The surface covered by this binder was a short helix and the loop leading into it, on a bacterial ribosome-associated protein. It offered exposed leucines beside a pair of glycines, ringed by polar and charged side chains.

Target sequence: MEKIIELKDEFIRLDQALKRGDLVQSGGHAKLLIQEGQVLVNGEVEYRRGKKLLAGDRISLNGQELLIK

The starting design, an 85-residue minibinder: MREEEREIERLARRAVEVFRRSGAEEAARRAFEDVLRYARRRRMSRREARRFAVRLYLRAVQRIRDEPGRERAYDVFAEYLDRFD

Here is the predicted structure of the unmutated complex.
């Protein structure tokens, strides 16, 4: 399933995007998943919870996908 | 690998028991102490211990997903990762 996250600003942080997309239950949950290496950004593992996501970026976690617009 | 996974499961169950009895802060503190003890016994590097902690904390909070305070637990456990930095 793919969810659309619409930017309100220039970017959104990876941990915030995961929360906005309801893929995690808190900032701490996002931090744990990101730092374990379960989150992909554009097909590559991202370990930085504050990674700035721009329009066109795709995030994957456990078969769920987010598209940033 | 298999031994480490069994230890993660055991310690995660212990953390859940502490959470139910004493709350998220005590569970996180106890789990952190357990990580340090295990890491010392296995002569883990700081990086290895941190990765073990991440796996343990995720497993523990996953087991309390339907209980009050789970969001707090995620946050408190995640804050303890900073102690490995």
């Amino acid at each position: 399933m793919e969810k659309i996250i619409e930017l309100k600003d220039e970017f959104i942080r990876l941990d915030q995007a995961l929360k906005r997309g309801d893929l995690v239950q808190s900032g701490g949950h996002a931090k744990l998943l990101i730092q374990e290496g379960q989150v992909l950004v554009n097909g590559e593992v991202e370990y930085r919870r504050g990674k700035k996501l721009l329009a066109g970026d795709r995030i994957s976690l456990n078969g769920q996908e987010l598209l940033i617009k | 690998m298999r031994e480490e996974e069994r230890e993660i499961e055991r310690l995660a169950r212990r953390a859940v028991e502490v959470f139910r009895r004493s709350g998220a802060e005590e569970a996180a503190r106890r789990a952190f102490e357990d990580v340090l003890r295990y890491a010392r016994r296995r002569r883990m590097s700081r990086r290895e211990a941190r990765r073990f902690a991440v796996r343990l904390y995720l497993r523990a909070v996953q087991r309390i997903r339907d209980e009050p305070g789970r969001e707090r637990a995620y946050d408190v456990f995640a804050e303890y990762l900073d102690r490995f930095d």

The binder's third helix laid Val54, Tyr57 and Leu58 across the target's Leu32, Leu33, Gln35 and Glu36. Its fourth helix, from Arg70 to Asp82, followed the target from Gln25 to Leu32. None of these binders was made or assayed, so all structures and binding effects are predictions. Each mutant was compared with the running best, initially the starting design.

With p.Leu81Phe, predicted binding came out weaker than for the running best. Leu81, on the binder's fourth helix, had rested against the target's Lys31, and the mutant could not be placed reliably on the target. A rigid aromatic ring may have been too bulky for the space that leucine occupied.

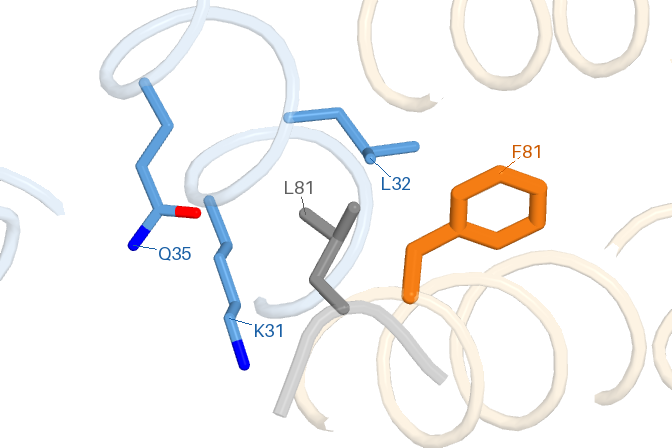
Close-up of p.Leu81Phe laid onto the earlier design's pose, with the old side chain gray, the new one orange, and target Lys31, Leu32 and Gln35 blue. Dashes in these pictures mark polar contacts in a single prediction; the description keeps to bonds found in a majority of the models.

In silico, p.Asp75Gln lowered affinity for the target. Asp75, also on the fourth helix, had hydrogen-bonded to the target's Ser26 and the backbone of Gly28, whereas glutamine gave no trustworthy binding geometry. A short carboxylate suits the exposed backbone amides at the start of a helix, and a longer, neutral side chain probably matched them less well.

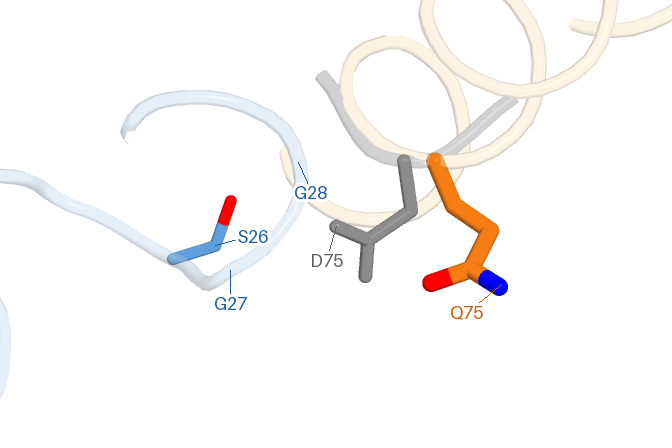
The p.Asp75Gln swap beside target Ser26, Gly27 and Gly28.

The binder was given p.Ala78Leu, and the computed outcome was a decline in binding. Ala78 on the fourth helix had nestled against target Gly28, Lys31 and Leu32, its backbone hydrogen-bonding to Lys31. No convincing complex emerged with leucine. Glycine lets a neighbouring helix approach closely, so there was probably little spare room.

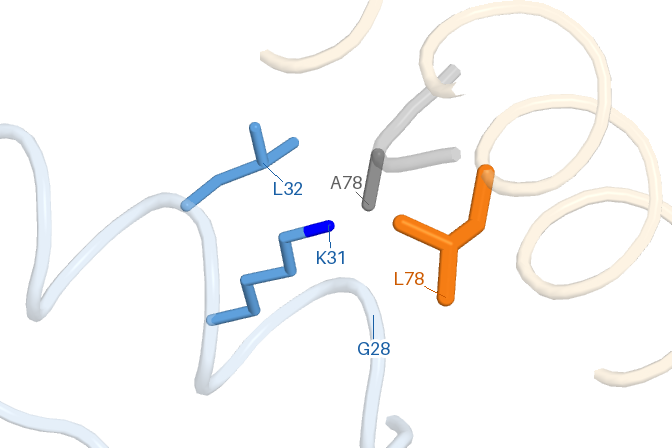
The p.Ala78Leu swap with target Gly28, Lys31 and Leu32.

Once p.Ala78Glu was in place, the binder was predicted to hold the target more loosely. Glutamate could in principle have paired with target Lys31, but alanine's close fit gave way to an uncertain placement. As with leucine, size was a plausible cause.

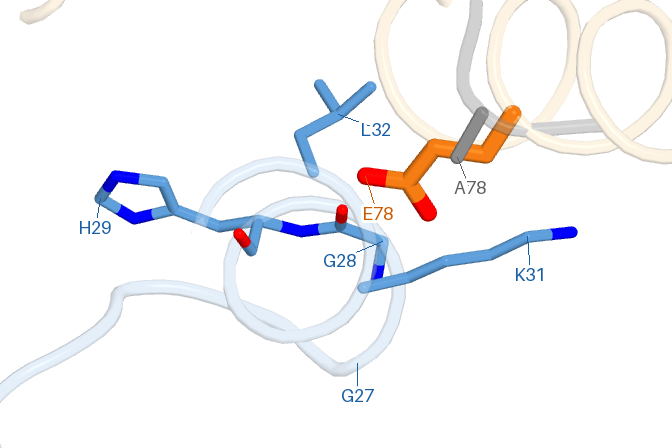
The p.Ala78Glu mutant laid onto the earlier design's pose, near target Gly28, His29, Lys31 and Leu32.

With p.Tyr74Asp, modelled binding was weaker. The binder's Tyr74, on the fourth helix, had lain against target Gln25 and His29 and hydrogen-bonded to the histidine. The mutant had no well-defined bound position. Aspartate removed the ring and its hydroxyl while adding a charge, and this result alone could not separate those effects.

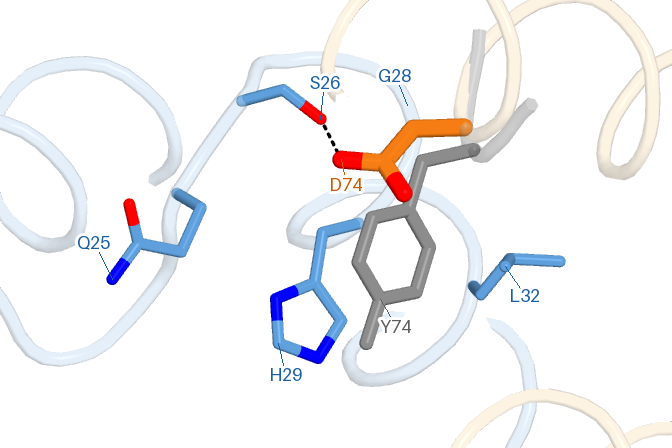
The p.Tyr74Asp swap among target Gln25, Ser26, Gly28, His29 and Leu32.

In silico, p.Glu71Gln raised affinity, and this mutant became the running best. Glu71 on the fourth helix had only grazed target Gln25 and Ser26, while the new glutamine settled against Gln25. A neutral amide of nearly the same size may have been easier to seat against this uncharged, polar loop.

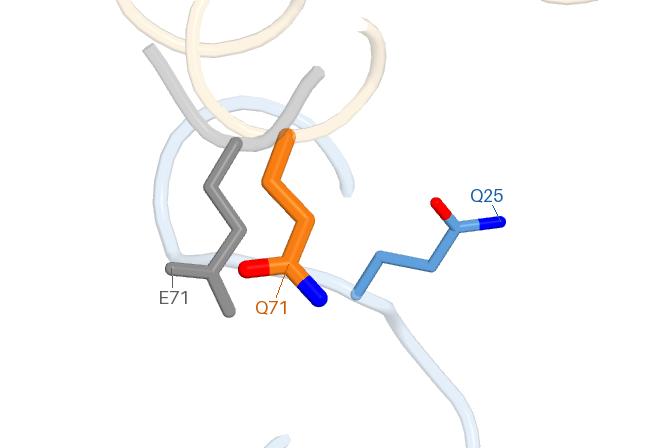
The p.Glu71Gln swap next to target Gln25.

The next swap was p.Arg50Lys, and predicted binding was essentially unchanged, so arginine stayed. On the third helix, Arg50 had hydrogen-bonded to target Gln35, which lysine only brushed. The binder's Ala78 also lost its packing against target Leu32. Neither interaction appeared to be decisive.

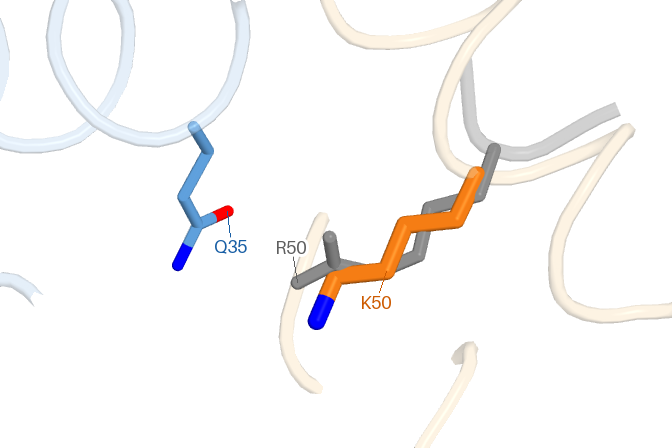
The p.Arg50Lys swap next to target Gln35.

Once p.Leu58Tyr was introduced, the binder was expected to bind far more loosely. Leu58 on the third helix had fitted against target Leu32, Leu33 and Glu36, and tyrosine left no dependable picture of the complex. Its long, flat ring and polar tip probably suited the target's leucines much less than a compact aliphatic group did.

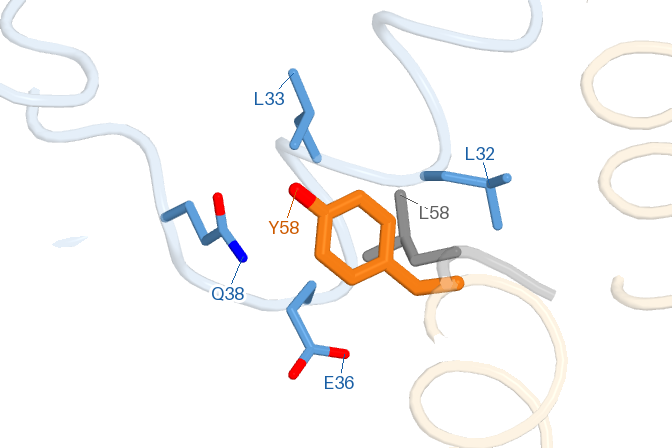
The p.Leu58Tyr swap with target Leu32, Leu33, Glu36 and Gln38.

With p.Tyr57Ile, computed binding fell below that of the running best. The third-helix tyrosine had leaned on target Leu32, but the mutant's position on the target was unresolved. Hydrophobicity alone seemed insufficient here, perhaps because isoleucine branches close to the backbone and presents a very different shape from a ring.

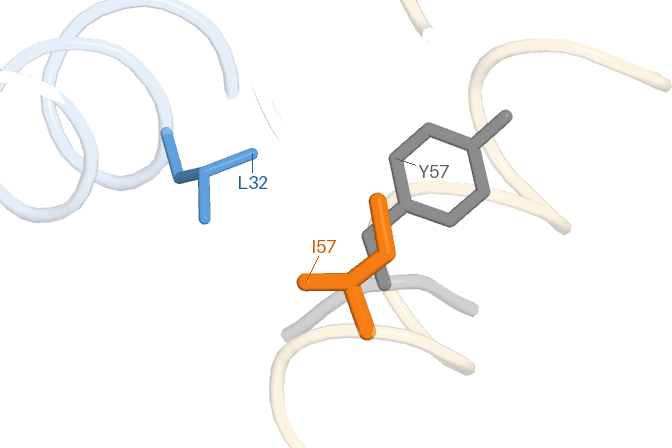
The p.Tyr57Ile swap beside target Leu32.

The p.Ala78Leu swap was tried again, now in the binder carrying Gln71, and the predicted outcome was a large decline. Alanine had still been tucked against target Gly28, Lys31 and Leu32, and leucine again gave no credible arrangement. The new glutamine apparently did nothing to make room for it.

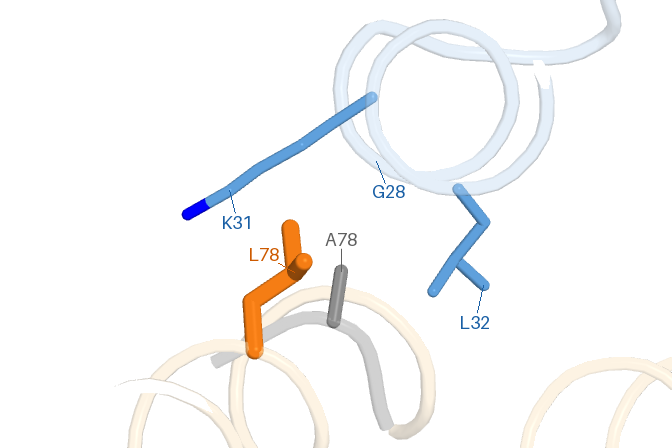
The p.Ala78Leu swap facing target Gly28, Lys31 and Leu32.

Once p.Leu81Tyr was in place, the modelled binder held the target more loosely. In the running best, Leu81 only skimmed target Lys31, Leu32 and Gln35, yet tyrosine made the whole docking uncertain. Together with the phenylalanine result, this suggested that added aromatic bulk mattered more than any lost leucine contact.

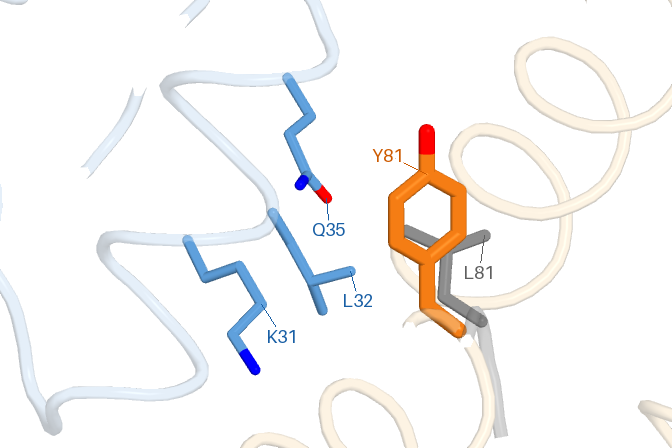
The p.Leu81Tyr swap near target Lys31, Leu32 and Gln35.

In silico, p.Tyr57Phe increased affinity, and it was carried forward with Gln71. Removing the hydroxyl left a less polar ring beside target Leu32, which may have suited that hydrophobic spot. The contacts did not explain the gain, however: phenylalanine touched Leu32 more lightly than tyrosine had, and the binder's Ala78 stopped packing against it.

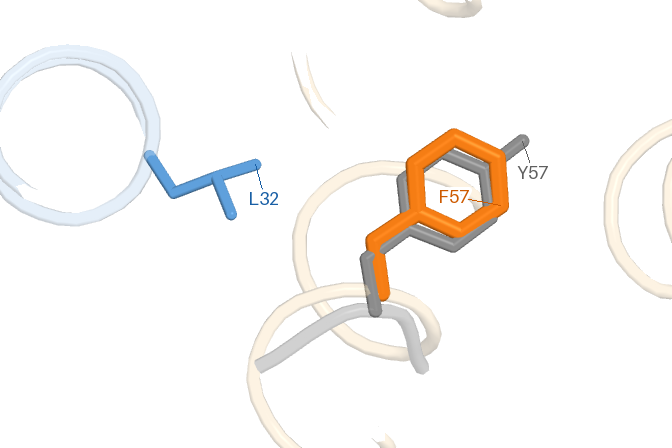
The p.Tyr57Phe swap beside target Leu32.

The binder next received p.Val61Ala, and the computed outcome was an improvement, so the swap joined the running best. Neither residue at this third-helix position made lasting contact with the target, although the binder's Arg70 gained packing against target Gln25. The benefit was presumably indirect, through alanine's greater preference for helices or a small adjustment in how the helices sat.

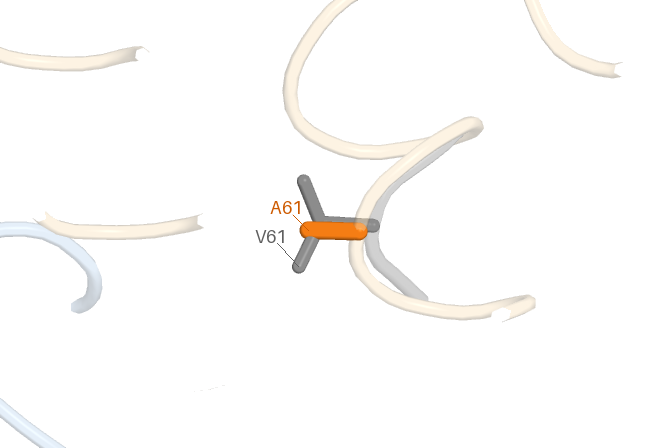
The p.Val61Ala swap, with no target residue close enough to be drawn.

Once p.Leu81Ile was introduced, the binder was predicted to bind about as before, and leucine was retained. By now Leu81 lay against target Leu32, and isoleucine did the same, though the hydrogen bond from binder Arg50 to target Gln35 disappeared. The position seemed to tolerate an aliphatic residue of equal size more readily than a ring.

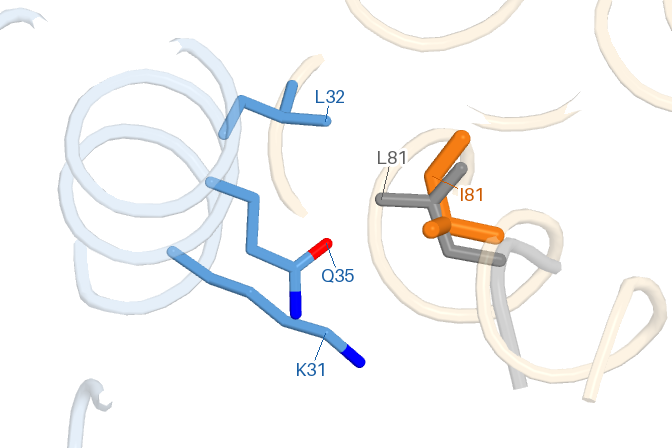
The p.Leu81Ile swap near target Lys31, Leu32 and Gln35.

With p.Phe57Ala + p.Ala78Asp, predicted binding came out weaker than for the running best. Ala57 still reached target Leu32. Asp78 stayed against target Gly28 and Lys31, making a salt bridge to the lysine in place of alanine's backbone hydrogen bond, while the binder's Asp82 lost its own bridge to Lys31. The aspartates may have competed for that charge, or the missing ring may have been costly, but neither swap was tested alone.

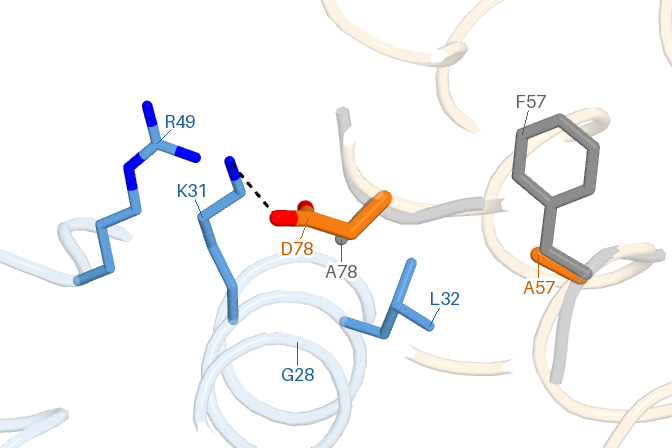
The p.Phe57Ala + p.Ala78Asp swaps with target Gly28, Lys31, Leu32 and Arg49.

In silico, repeating p.Leu58Tyr on the updated running best lowered affinity sharply. Leucine's fit against target Leu32, Leu33 and Glu36 again gave way to an ill-defined complex. Having the smaller Phe57 and Ala61 nearby in the binder did not make tyrosine acceptable.

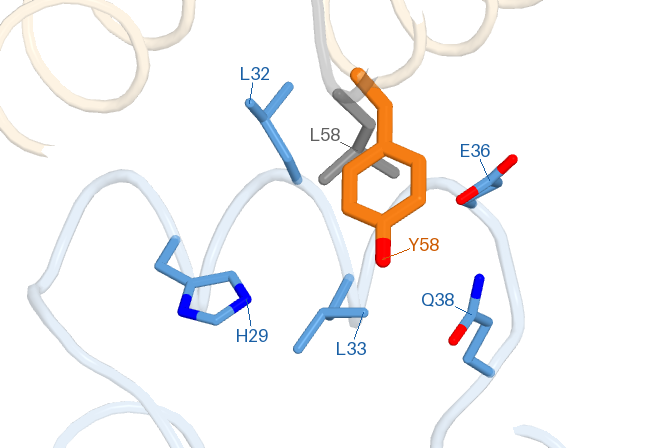
The p.Leu58Tyr swap among target His29, Leu32, Leu33, Glu36 and Gln38.

The binder was given p.Arg55Asn + p.Leu58Lys, and the modelled outcome was a steep decline. Arg55 on the third helix had only just reached target Glu36, while Leu58 had covered that residue and the target's leucines. The mutant could not be positioned with any certainty. Putting a charge on the hydrophobic patch was the likelier problem, although a contribution from Asn55 could not be excluded.

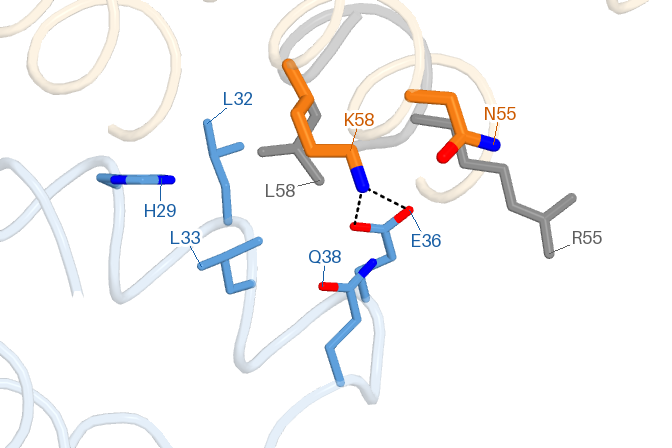
The p.Arg55Asn + p.Leu58Lys swaps with target His29, Leu32, Leu33, Glu36 and Gln38.

Once p.Met1Ser + p.Tyr74Phe was in place, the binder was predicted to bind more tightly, and both swaps were kept. Position 1, in a loop, had no stable target contact either way. Phe74 preserved tyrosine's packing against target Gln25, His29 and Leu32 while giving up the hydrogen bond to His29. That suggested the ring mattered more than the hydroxyl, consistent with the earlier aspartate result, but the gain could not be assigned to either swap.

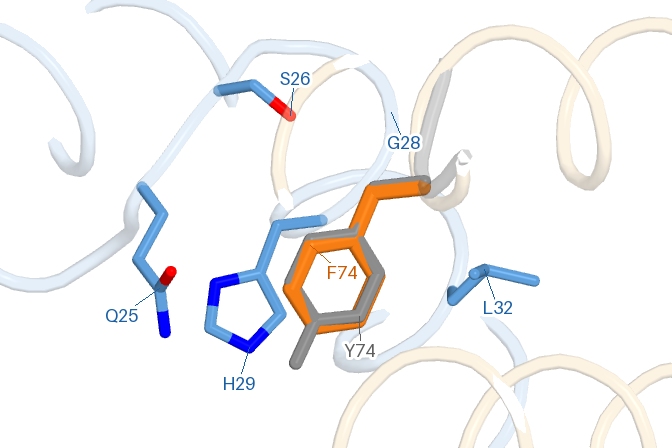
The p.Tyr74Phe swap among target Gln25, Ser26, Gly28, His29 and Leu32.

With p.Asp82Glu, computed binding came out weaker, so aspartate stayed. Both acids formed a salt bridge from the fourth helix to target Lys31. Elsewhere, binder Val54 gained contact with target Gln35 and binder Phe74 with target Gly28, while binder Arg55 lost its packing against target Glu36. The longer side chain may have nudged the interface, though these mixed changes gave no clear explanation.

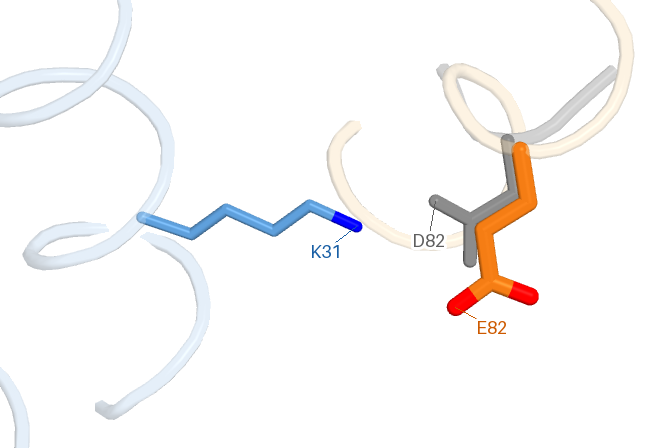
The p.Asp82Glu swap next to target Lys31.

The best design overall carried p.Met1Ser + p.Tyr57Phe + p.Val61Ala + p.Glu71Gln + p.Tyr74Phe. Its predicted binding was far better than that of the starting design, and its interface was modelled with confidence.

Final sequence: SREEEREIERLARRAVEVFRRSGAEEAARRAFEDVLRYARRRRMSRREARRFAVRLFLRAAQRIRDEPGRQRAFDVFAEYLDRFD

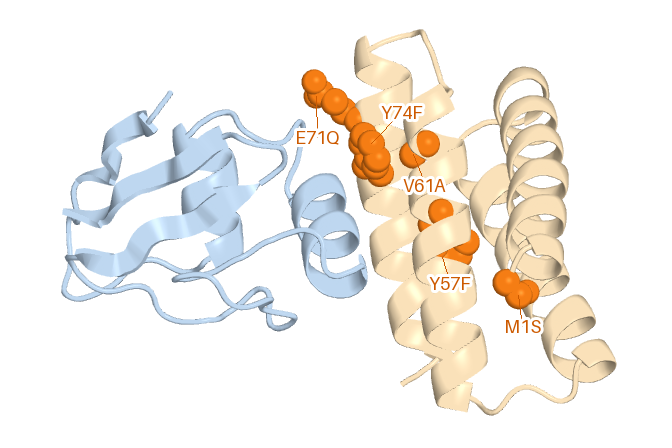
The whole final complex, with the target pale blue, the binder pale orange, and side chains that differ from the start as orange spheres.

Taken together, the predictions favored a closely fitted hydrophobic centre over the target's Leu32 and Leu33. On the binder, that meant leucine at 58, flanked by Val54, with phenylalanine at 57 and an aromatic ring at 74 that needed no hydroxyl. Alanine was preferred at 78, opposite target Gly28, and at 61, away from direct contact. Either leucine or isoleucine served at 81.

Around that centre, they favored polar side chains of suitable length: Asp75 for the target's Ser26 and Gly28 backbone, Asp82 for its Lys31, and neutral Gln71 alongside Arg70 for its Gln25. The hydrogen bond from binder Arg50 to target Gln35 appeared dispensable.

The swaps to avoid, on these predictions, were above all tyrosine at 58, probably lysine there too, and larger residues at 78. Aromatic rings at 81, isoleucine at 57, aspartate at 74, glutamine at 75 and even the conservative glutamate at 82 also reduced modelled binding.